Side-chain swaps in an antibody Fv modelled against ferrous iron transport protein A

The target was ferrous iron transport protein A from Pasteurellaceae, or possibly one domain of it: MQPISLLELKKGQSAVINSILHNPEFGSLDSTVTRRLRDLGFCEKTAITVIAHGFLGSPLAVRLANGAQFSLRAQEAAKIQCCRG

The starting Fv, numbered sequentially along each chain, was: VH: DVQLQESGPSLVKPSQTLSLTCSVTGDSITSDQWSWIRKFPGNRLEYMGFVKEDGGAEYNPSLKSRISITRDTSKNQYYLDLNSVTTEDTATYYCANMRFGYWGQGTLVTVSA VL: DIVLTQSPATLSVTPGNSVSLSCRASQSIRDDLHWYQQKSHESPRLLIKYTSIRQSGIPSRFSGSGSGTDFTLSINSVETEDFGMYFCQQSTSLPYTFGGGTKLEIK

The two are predicted to dock like this:
Amino acid sequence: MQPISLLELKKGQSAVINSILHNPEFGSLDSTVTRRLRDLGFCEKTAITVIAHGFLGSPLAVRLANGAQFSLRAQEAAKIQCCRG
Amino acid sequence: DVQLQESGPSLVKPSQTLSLTCSVTGDSITSDQWSWIRKFPGNRLEYMGFVKEDGGAEYNPSLKSRISITRDTSKNQYYLDLNSVTTEDTATYYCANMRFGYWGQGTLVTVSA
Amino acid sequence: DIVLTQSPATLSVTPGNSVSLSCRASQSIRDDLHWYQQKSHESPRLLIKYTSIRQSGIPSRFSGSGSGTDFTLSINSVETEDFGMYFCQQSTSLPYTFGGGTKLEIK
């Protein structure tokens, strides 16, 4: 079972977060972005649902298992790997 | 998976309305945004506009006075109407889902008297 | 309108060599730059979205970089199936303009 990027999910699809990957586009700030995502609740085994998206997928609106909603830019969403729920 | 196919006339006379249909299979058109793009002779691409999940549309400002993009959710189709065409509207017209990179095969529309 | 200027207009390369294609925007578009390939008689194919995010199914020899106004598509070890047209597109504001294209051809 291969994880997929959060960017691959369609509106209304749910998945479970598998990992948060390094993104070179953030350079030295990447670890800060990862920590912020984890602090907001983007953690392994957390359910996530795509609720809306902008043109070409950015920004991506998501809902976590606890009901919290967030808007992610494509480069942030690309860090989040998911498994189908 | 998701497939898009353009259909419509290949020849339109100047001053008439160019009308095209995009048939979508493999996904509901209400779950995403759906675009029209055209390619002129000489390899120039122009983004024309898109229909949103709620049925509203956004247009290239240069076309706004004569373009309409609409949909029929029961047929899972969306449409392009381009009014008052001239020979400068001769192009290959594509329907596309830009987010996932799904494009129709394109249809050449020639505008000539 | 935001103008995207692609250079060079034509790039001749021997298969196996690497190339870089340039796209420059008339104003900052942050990371809202996307790359397409179009071969003869085919529809455009999305390669890279948002500067550097490779679309699913695109070979790893394709990569994108840049920010603001200056963007690059890199193709490491060009293969014969890579020849064709390459376009950039911005999605910061309507109209979501395309660049004029770079033709990649066999040397």

All structures and binding effects described here were predicted by computation, and none should be taken as an experimental finding.

Consider first H:M98L + L:S56Y, where H: and L: mark the binder's heavy and light chains and unprefixed residues belong to the target. Relative to the baseline, the best design so far, the predicted affinity of this mutant was lowered. In CDR-H3, methionine had rested against F55 and L56 of a target loop, and leucine reached the same residues. In CDR-L2, neither serine nor tyrosine made lasting contact with the target. The contacts therefore did not explain the decline, and the starting design remained the baseline.

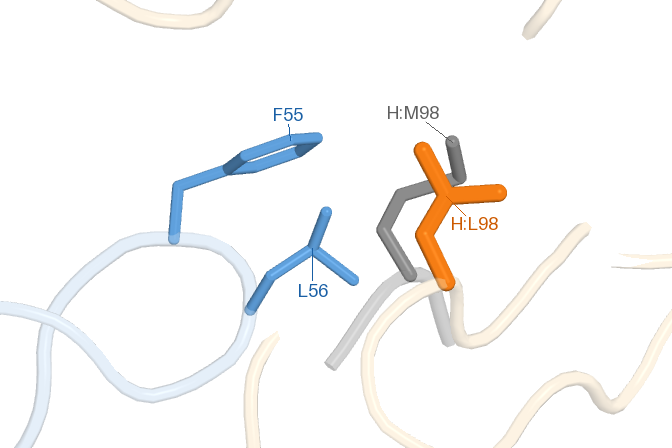
H:M98L beside target F55 and L56, with the old side chain in gray, the new one in orange and the target's residues in blue. The close-ups each come from a single predicted structure, whose polar contacts are dashed; the text counts only contacts that most of the models share.

For H:M98R + L:S91L, the forecast was a probable and severe impairment. H:M98 had lain against F55 and L56, and L:S91 in CDR-L3 had also touched F55. The mutant could not be placed reliably on the target, so its contacts were unknown. A long, positively charged arginine and a bulkier leucine may have crowded the space around F55, but their effects could not be separated. Both swaps were dropped.

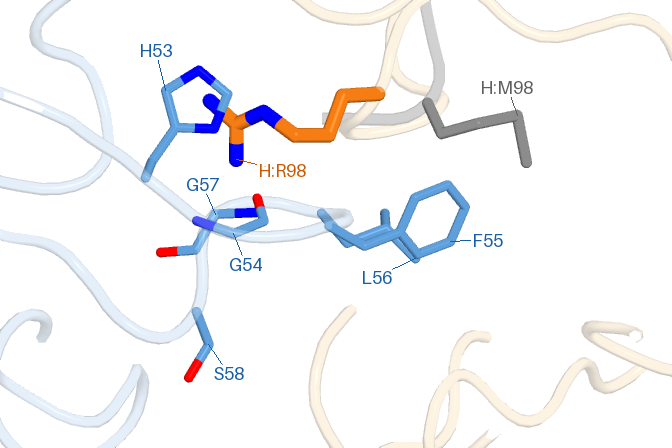
H:M98R, laid onto the earlier design's pose, with the target stretch from H53 to S58.

Upon L:I53L + L:Y96W, the complex was predicted to form less readily. L:I53 in CDR-L2 had nestled among L7, A74, Q75 and A78, a largely nonpolar helical patch. Leucine, which branches farther from the backbone, kept the rest of this patch but lost L7. Tryptophan in CDR-L3 met F55 as tyrosine had, yet L:S91 lost touch with that ring and L:Y50 lost its hydrogen bond to the F55 backbone. H:D27 gained some packing against K10. Either swap could have loosened the fit, and neither was kept.

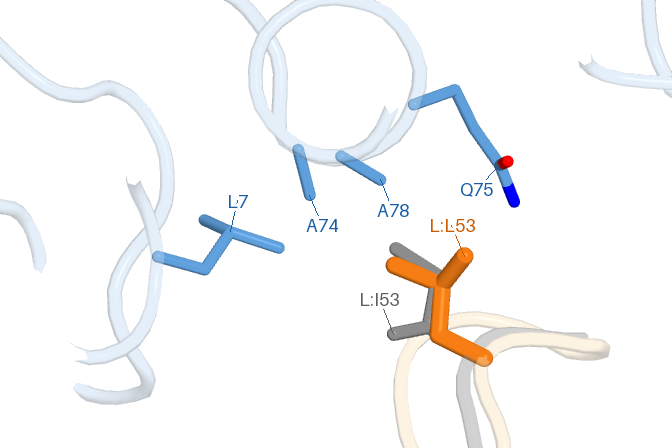
L:I53L among target L7, A74, Q75 and A78.

The predicted affinity of the L:I53G mutant came out far behind the baseline. Glycine removed the whole side chain that had joined L7 to the A74, Q75 and A78 surface, and no dependable binding arrangement emerged. Because this swap was made alone, it suggested that the isoleucine was an important hydrophobic anchor, although the extra backbone freedom of glycine might also have unsettled the loop. Isoleucine stayed.

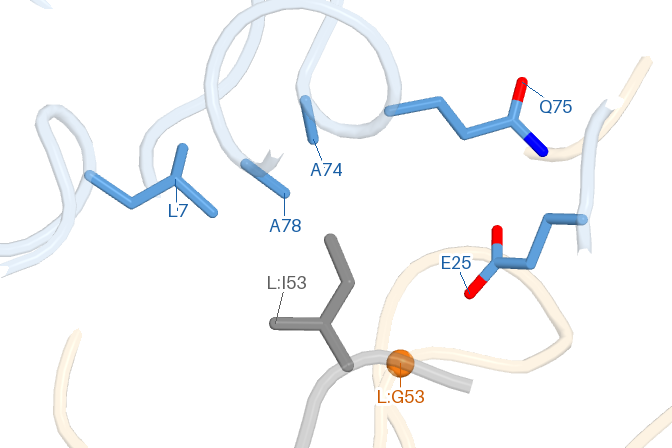
L:I53G with target L7, E25, A74, Q75 and A78.

The H:E53D mutant was predicted to be about as able to bind the target as the baseline. The CDR-H2 glutamate had only grazed K11 and H53, whereas the shorter aspartate formed a salt bridge with K11. Exposed ion pairs often yield little, since both partners must give up favorable contacts with water, and that may have been the case here. The swap was not carried forward.

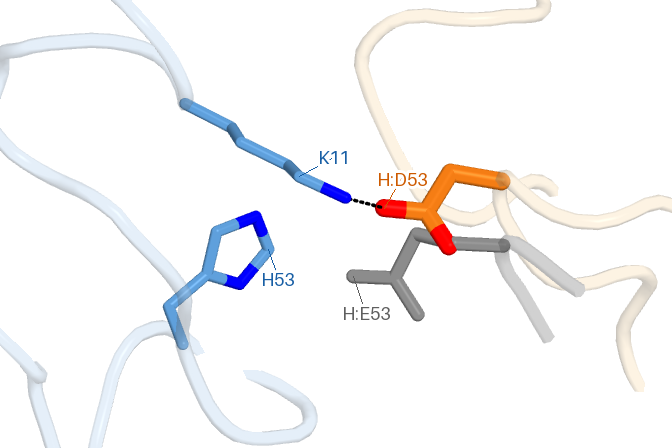
H:E53D near target K11 and H53.

Given H:S31D + L:L94S, binding was expected to improve. In CDR-H1, both the serine and the aspartate that replaced it only brushed K11, while position 94 in CDR-L3 had no persistent target contact before or after. A negative charge near the target's K10 and K11 could have helped through longer-range attraction, but the direct contacts did not account for the gain, and neither swap was tested alone. This double mutant became the baseline.

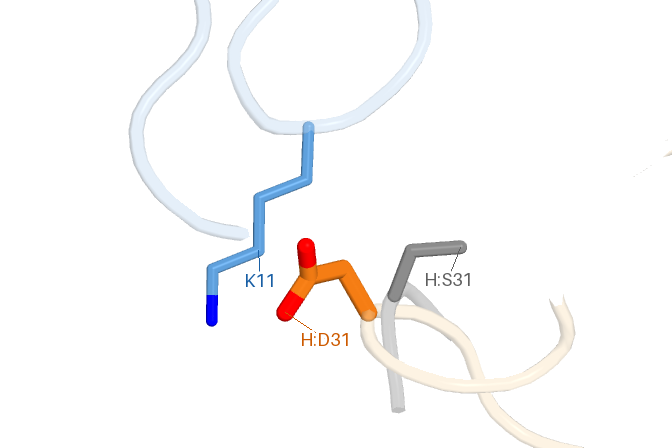
H:S31D near target K11.

With H:F50V, the modelled affinity was neither appreciably raised nor lowered. The CDR-H2 phenylalanine had leaned against F55, and the smaller valine no longer held that contact. Losing an aromatic partner at so little cost suggested that it was a peripheral member of the group surrounding F55. With no clear gain, the baseline kept its phenylalanine.

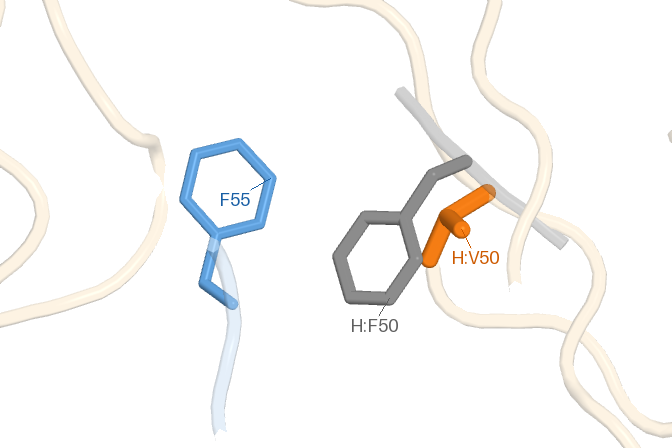
H:F50V beside target F55.

The effect of L:H34L on binding was a probable large impairment. Histidine in CDR-L1 had sat against L56, and leucine did too, but the surroundings shifted. H:M98 lost its hold on both F55 and L56. New hydrogen bonds ran from H:Q33 to the L56 backbone and from H:E53 to H53, and L:S91 met L56, evidently without making up the loss. The flat, polar histidine ring may have shaped the pocket for this loop in a way that a branched aliphatic side chain could not. The swap was discarded.

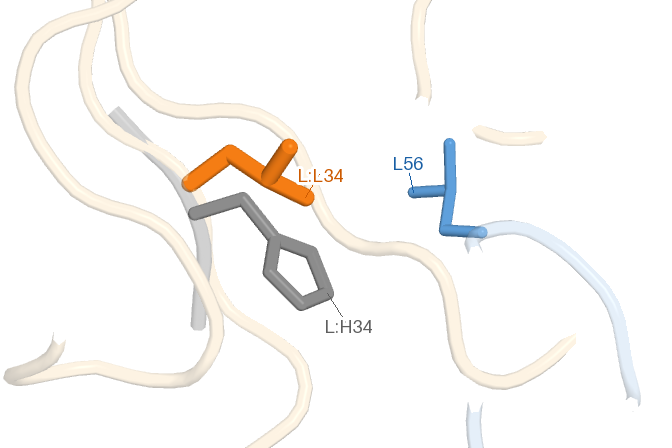
L:H34L against target L56.

Upon H:M98D, the modelled complex formed more readily. Methionine had pressed against F55 and L56. Aspartate still touched F55, and its backbone now made a hydrogen bond with the backbone of L56. Elsewhere, H:D32 came against H53, H:E53 formed a salt bridge with K11, and L:H34 reached F55, while H:Y47 and H:F50 let go of F55 and H:R99 let go of L56.

A plausible reading was that the compact, polar side chain allowed the target loop to settle differently against CDR-H3. This fitted the poorer predictions for leucine and arginine here, though each had come with a second swap. H:M98D joined the baseline.

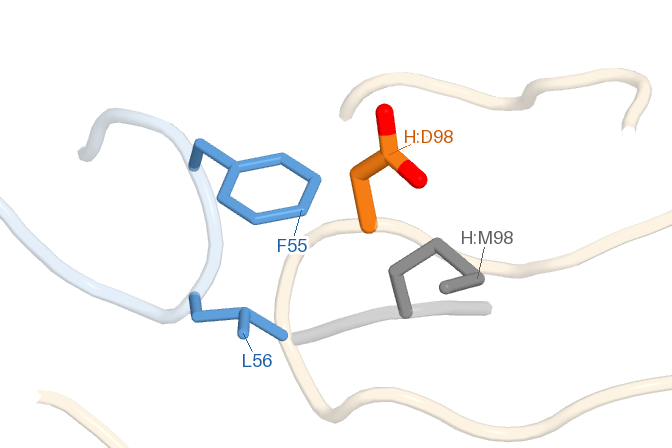
H:M98D with target F55 and L56.

Set against this new baseline, the computed affinity of L:K49A fell far behind. This framework lysine, just before CDR-L2, had lain alongside L56, whereas alanine hardly reached it. H:D32 also lost its hydrogen bond and packing with H53. Lysine has a long hydrocarbon stem beneath its charged tip, and that stem probably formed one wall of the L56 pocket. The lysine was retained.

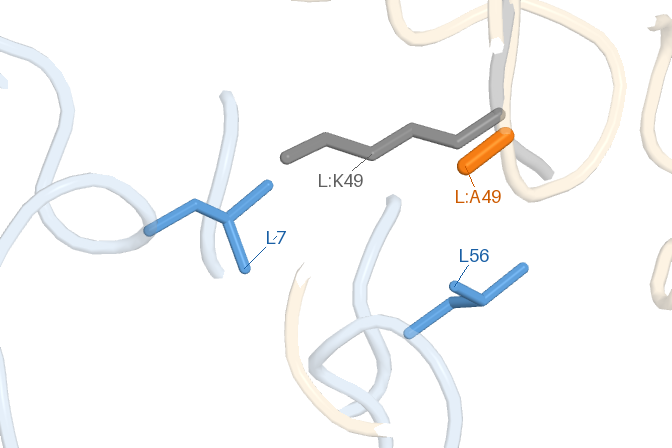
L:K49A with target L7 and L56.

The H:R99A mutant was predicted to be better able to bind the target. The CDR-H3 arginine had hydrogen-bonded to the backbones of L7 and L9 and to H53, against which it also rested. Alanine gave up those bonds, stayed against H53 and made a main-chain hydrogen bond with G57. H:F100 gained contact with H53, while H:D32 lost its packing there and H:D27 lost its salt bridge with K10.

The arginine's hydrogen bonds may not have repaid the cost of confining a large, charged side chain near the target's lysines. Trimming it apparently let the two backbones meet. H:R99A was added to the baseline.

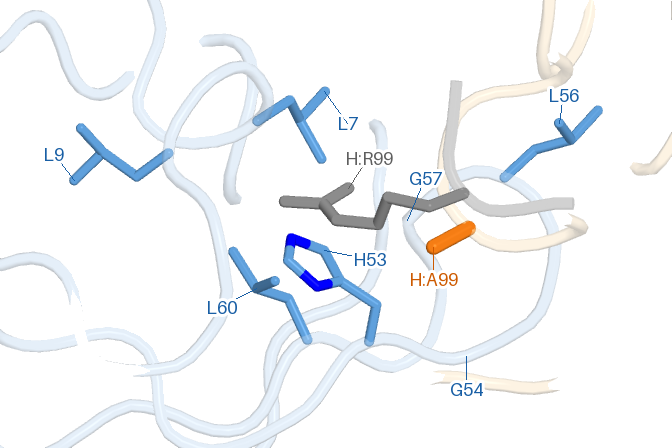
H:R99A with target L7, L9, H53, G54, L56, G57 and L60.

Given L:S56P, the model anticipated essentially unaltered binding. In the current baseline this CDR-L2 serine touched E8, and proline did the same, while L:K49 gained a hydrogen bond to the backbone of target L56. The serine hydroxyl thus seemed dispensable at this edge of the interface. The baseline was left as it was.

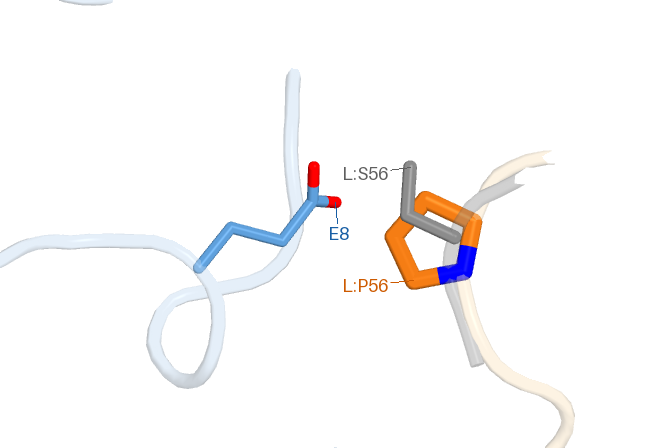
L:S56P beside target E8.

Consider next H:D98F + L:S52K, for which predicted affinity was sharply lowered. Phenylalanine kept the F55 contact and the main-chain bond with L56, and added contact with G54. H:Y47 returned to F55 and H:A99 bonded to the L56 backbone, but H:D31 lost the salt bridge it had by then formed with K11. In CDR-L2, serine had hydrogen-bonded to E25 and Q75, whereas lysine merely lay against E25, with no salt bridge despite the opposite charges. Both the lost polar bonds and the added bulk beside the target loop could have contributed. Neither swap was kept.

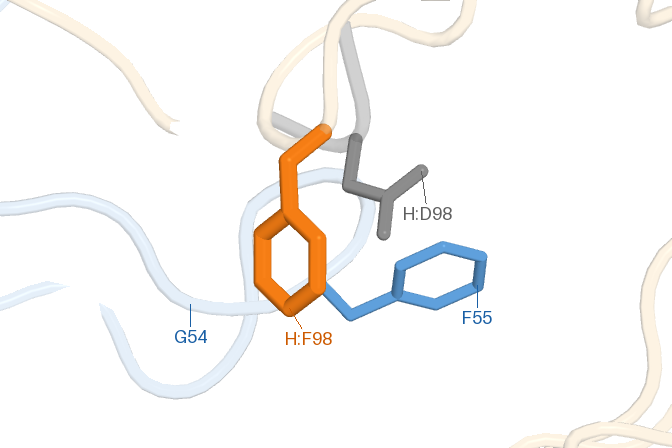
H:D98F beside target G54 and F55.

For L:S52V alone, the prediction was a probable impairment. Valine touched E25 but had no hydroxyl with which to reproduce serine's hydrogen bonds to E25 and Q75. L:D31 picked up a bond to Q75, while the backbone of L:Y50 lost one. This mutant isolated position 52 and suggested that its small polar side chain was worth more than nonpolar contact with the glutamate. Serine remained in the baseline.

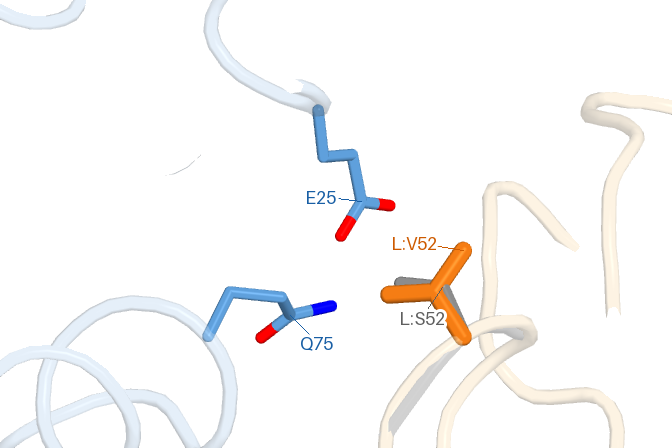
L:S52V with target E25 and Q75.

Upon H:D31W + L:S52T, the complex was predicted to form less readily. Tryptophan lay along K11 as aspartate had, but could not supply the salt bridge. Threonine preserved the hydrogen bond to Q75 yet only rested against E25, perhaps because its extra methyl group restricted how the hydroxyl could point. Each swap thus cost a polar interaction, and their shares in the decline were unresolved. Both were set aside.

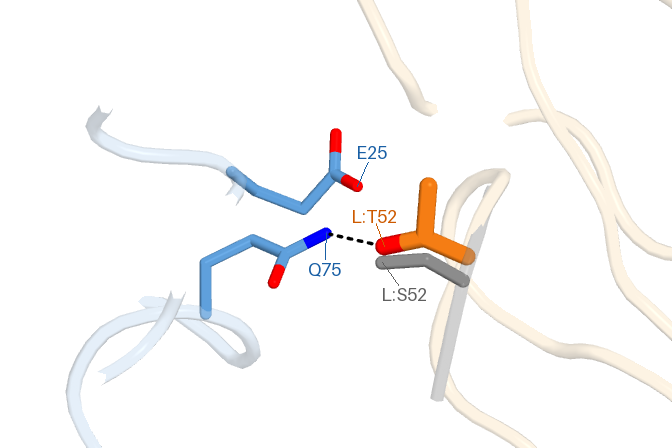
L:S52T with target E25 and Q75.

The best design overall carried H:S31D + H:M98D + H:R99A + L:L94S. It was predicted to bind far better than the starting Fv, and its interface was modelled with confidence.

Its sequence was: VH: DVQLQESGPSLVKPSQTLSLTCSVTGDSITDDQWSWIRKFPGNRLEYMGFVKEDGGAEYNPSLKSRISITRDTSKNQYYLDLNSVTTEDTATYYCANDAFGYWGQGTLVTVSA VL: DIVLTQSPATLSVTPGNSVSLSCRASQSIRDDLHWYQQKSHESPRLLIKYTSIRQSGIPSRFSGSGSGTDFTLSINSVETEDFGMYFCQQSTSSPYTFGGGTKLEIK

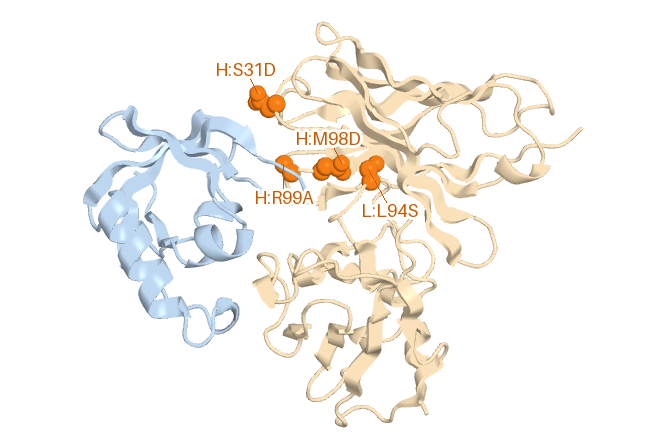
The whole final complex, with the target in pale blue, the binder in pale orange and the side chains that differ from the start as orange spheres.

The predictions favored a binder that cradled the target loop from H53 to S58. F55 was surrounded by H:D98, L:Q89, L:S91 and L:Y96, and L56 by L:H34, L:L46, L:K49 and L:Y50. Histidine at L:34 and a long side chain at L:49 appeared especially valuable. In CDR-H3, compact residues were preferred, with H:D98 and H:A99 bonding through their backbones to L56 and G57, next to the aromatic H:F100 against E8, K10 and H53.

Beside that loop, the models favored a branched hydrophobic isoleucine at L:53 for the L7, A74, Q75 and A78 patch, and a small hydroxyl-bearing serine at L:52, since every replacement lost the hydrogen bond to E25. Acidic residues completed the interface, with H:D31 and H:E53 facing K11, H:D32 bonding to H53, and L:D31 facing R73. H:50, H:53 and L:56 each tolerated a substitution. The changes to avoid, by these predictions, were truncating L:K49 or L:I53, putting leucine at L:34, enlarging L:S52, and returning long side chains to H:98 or H:99.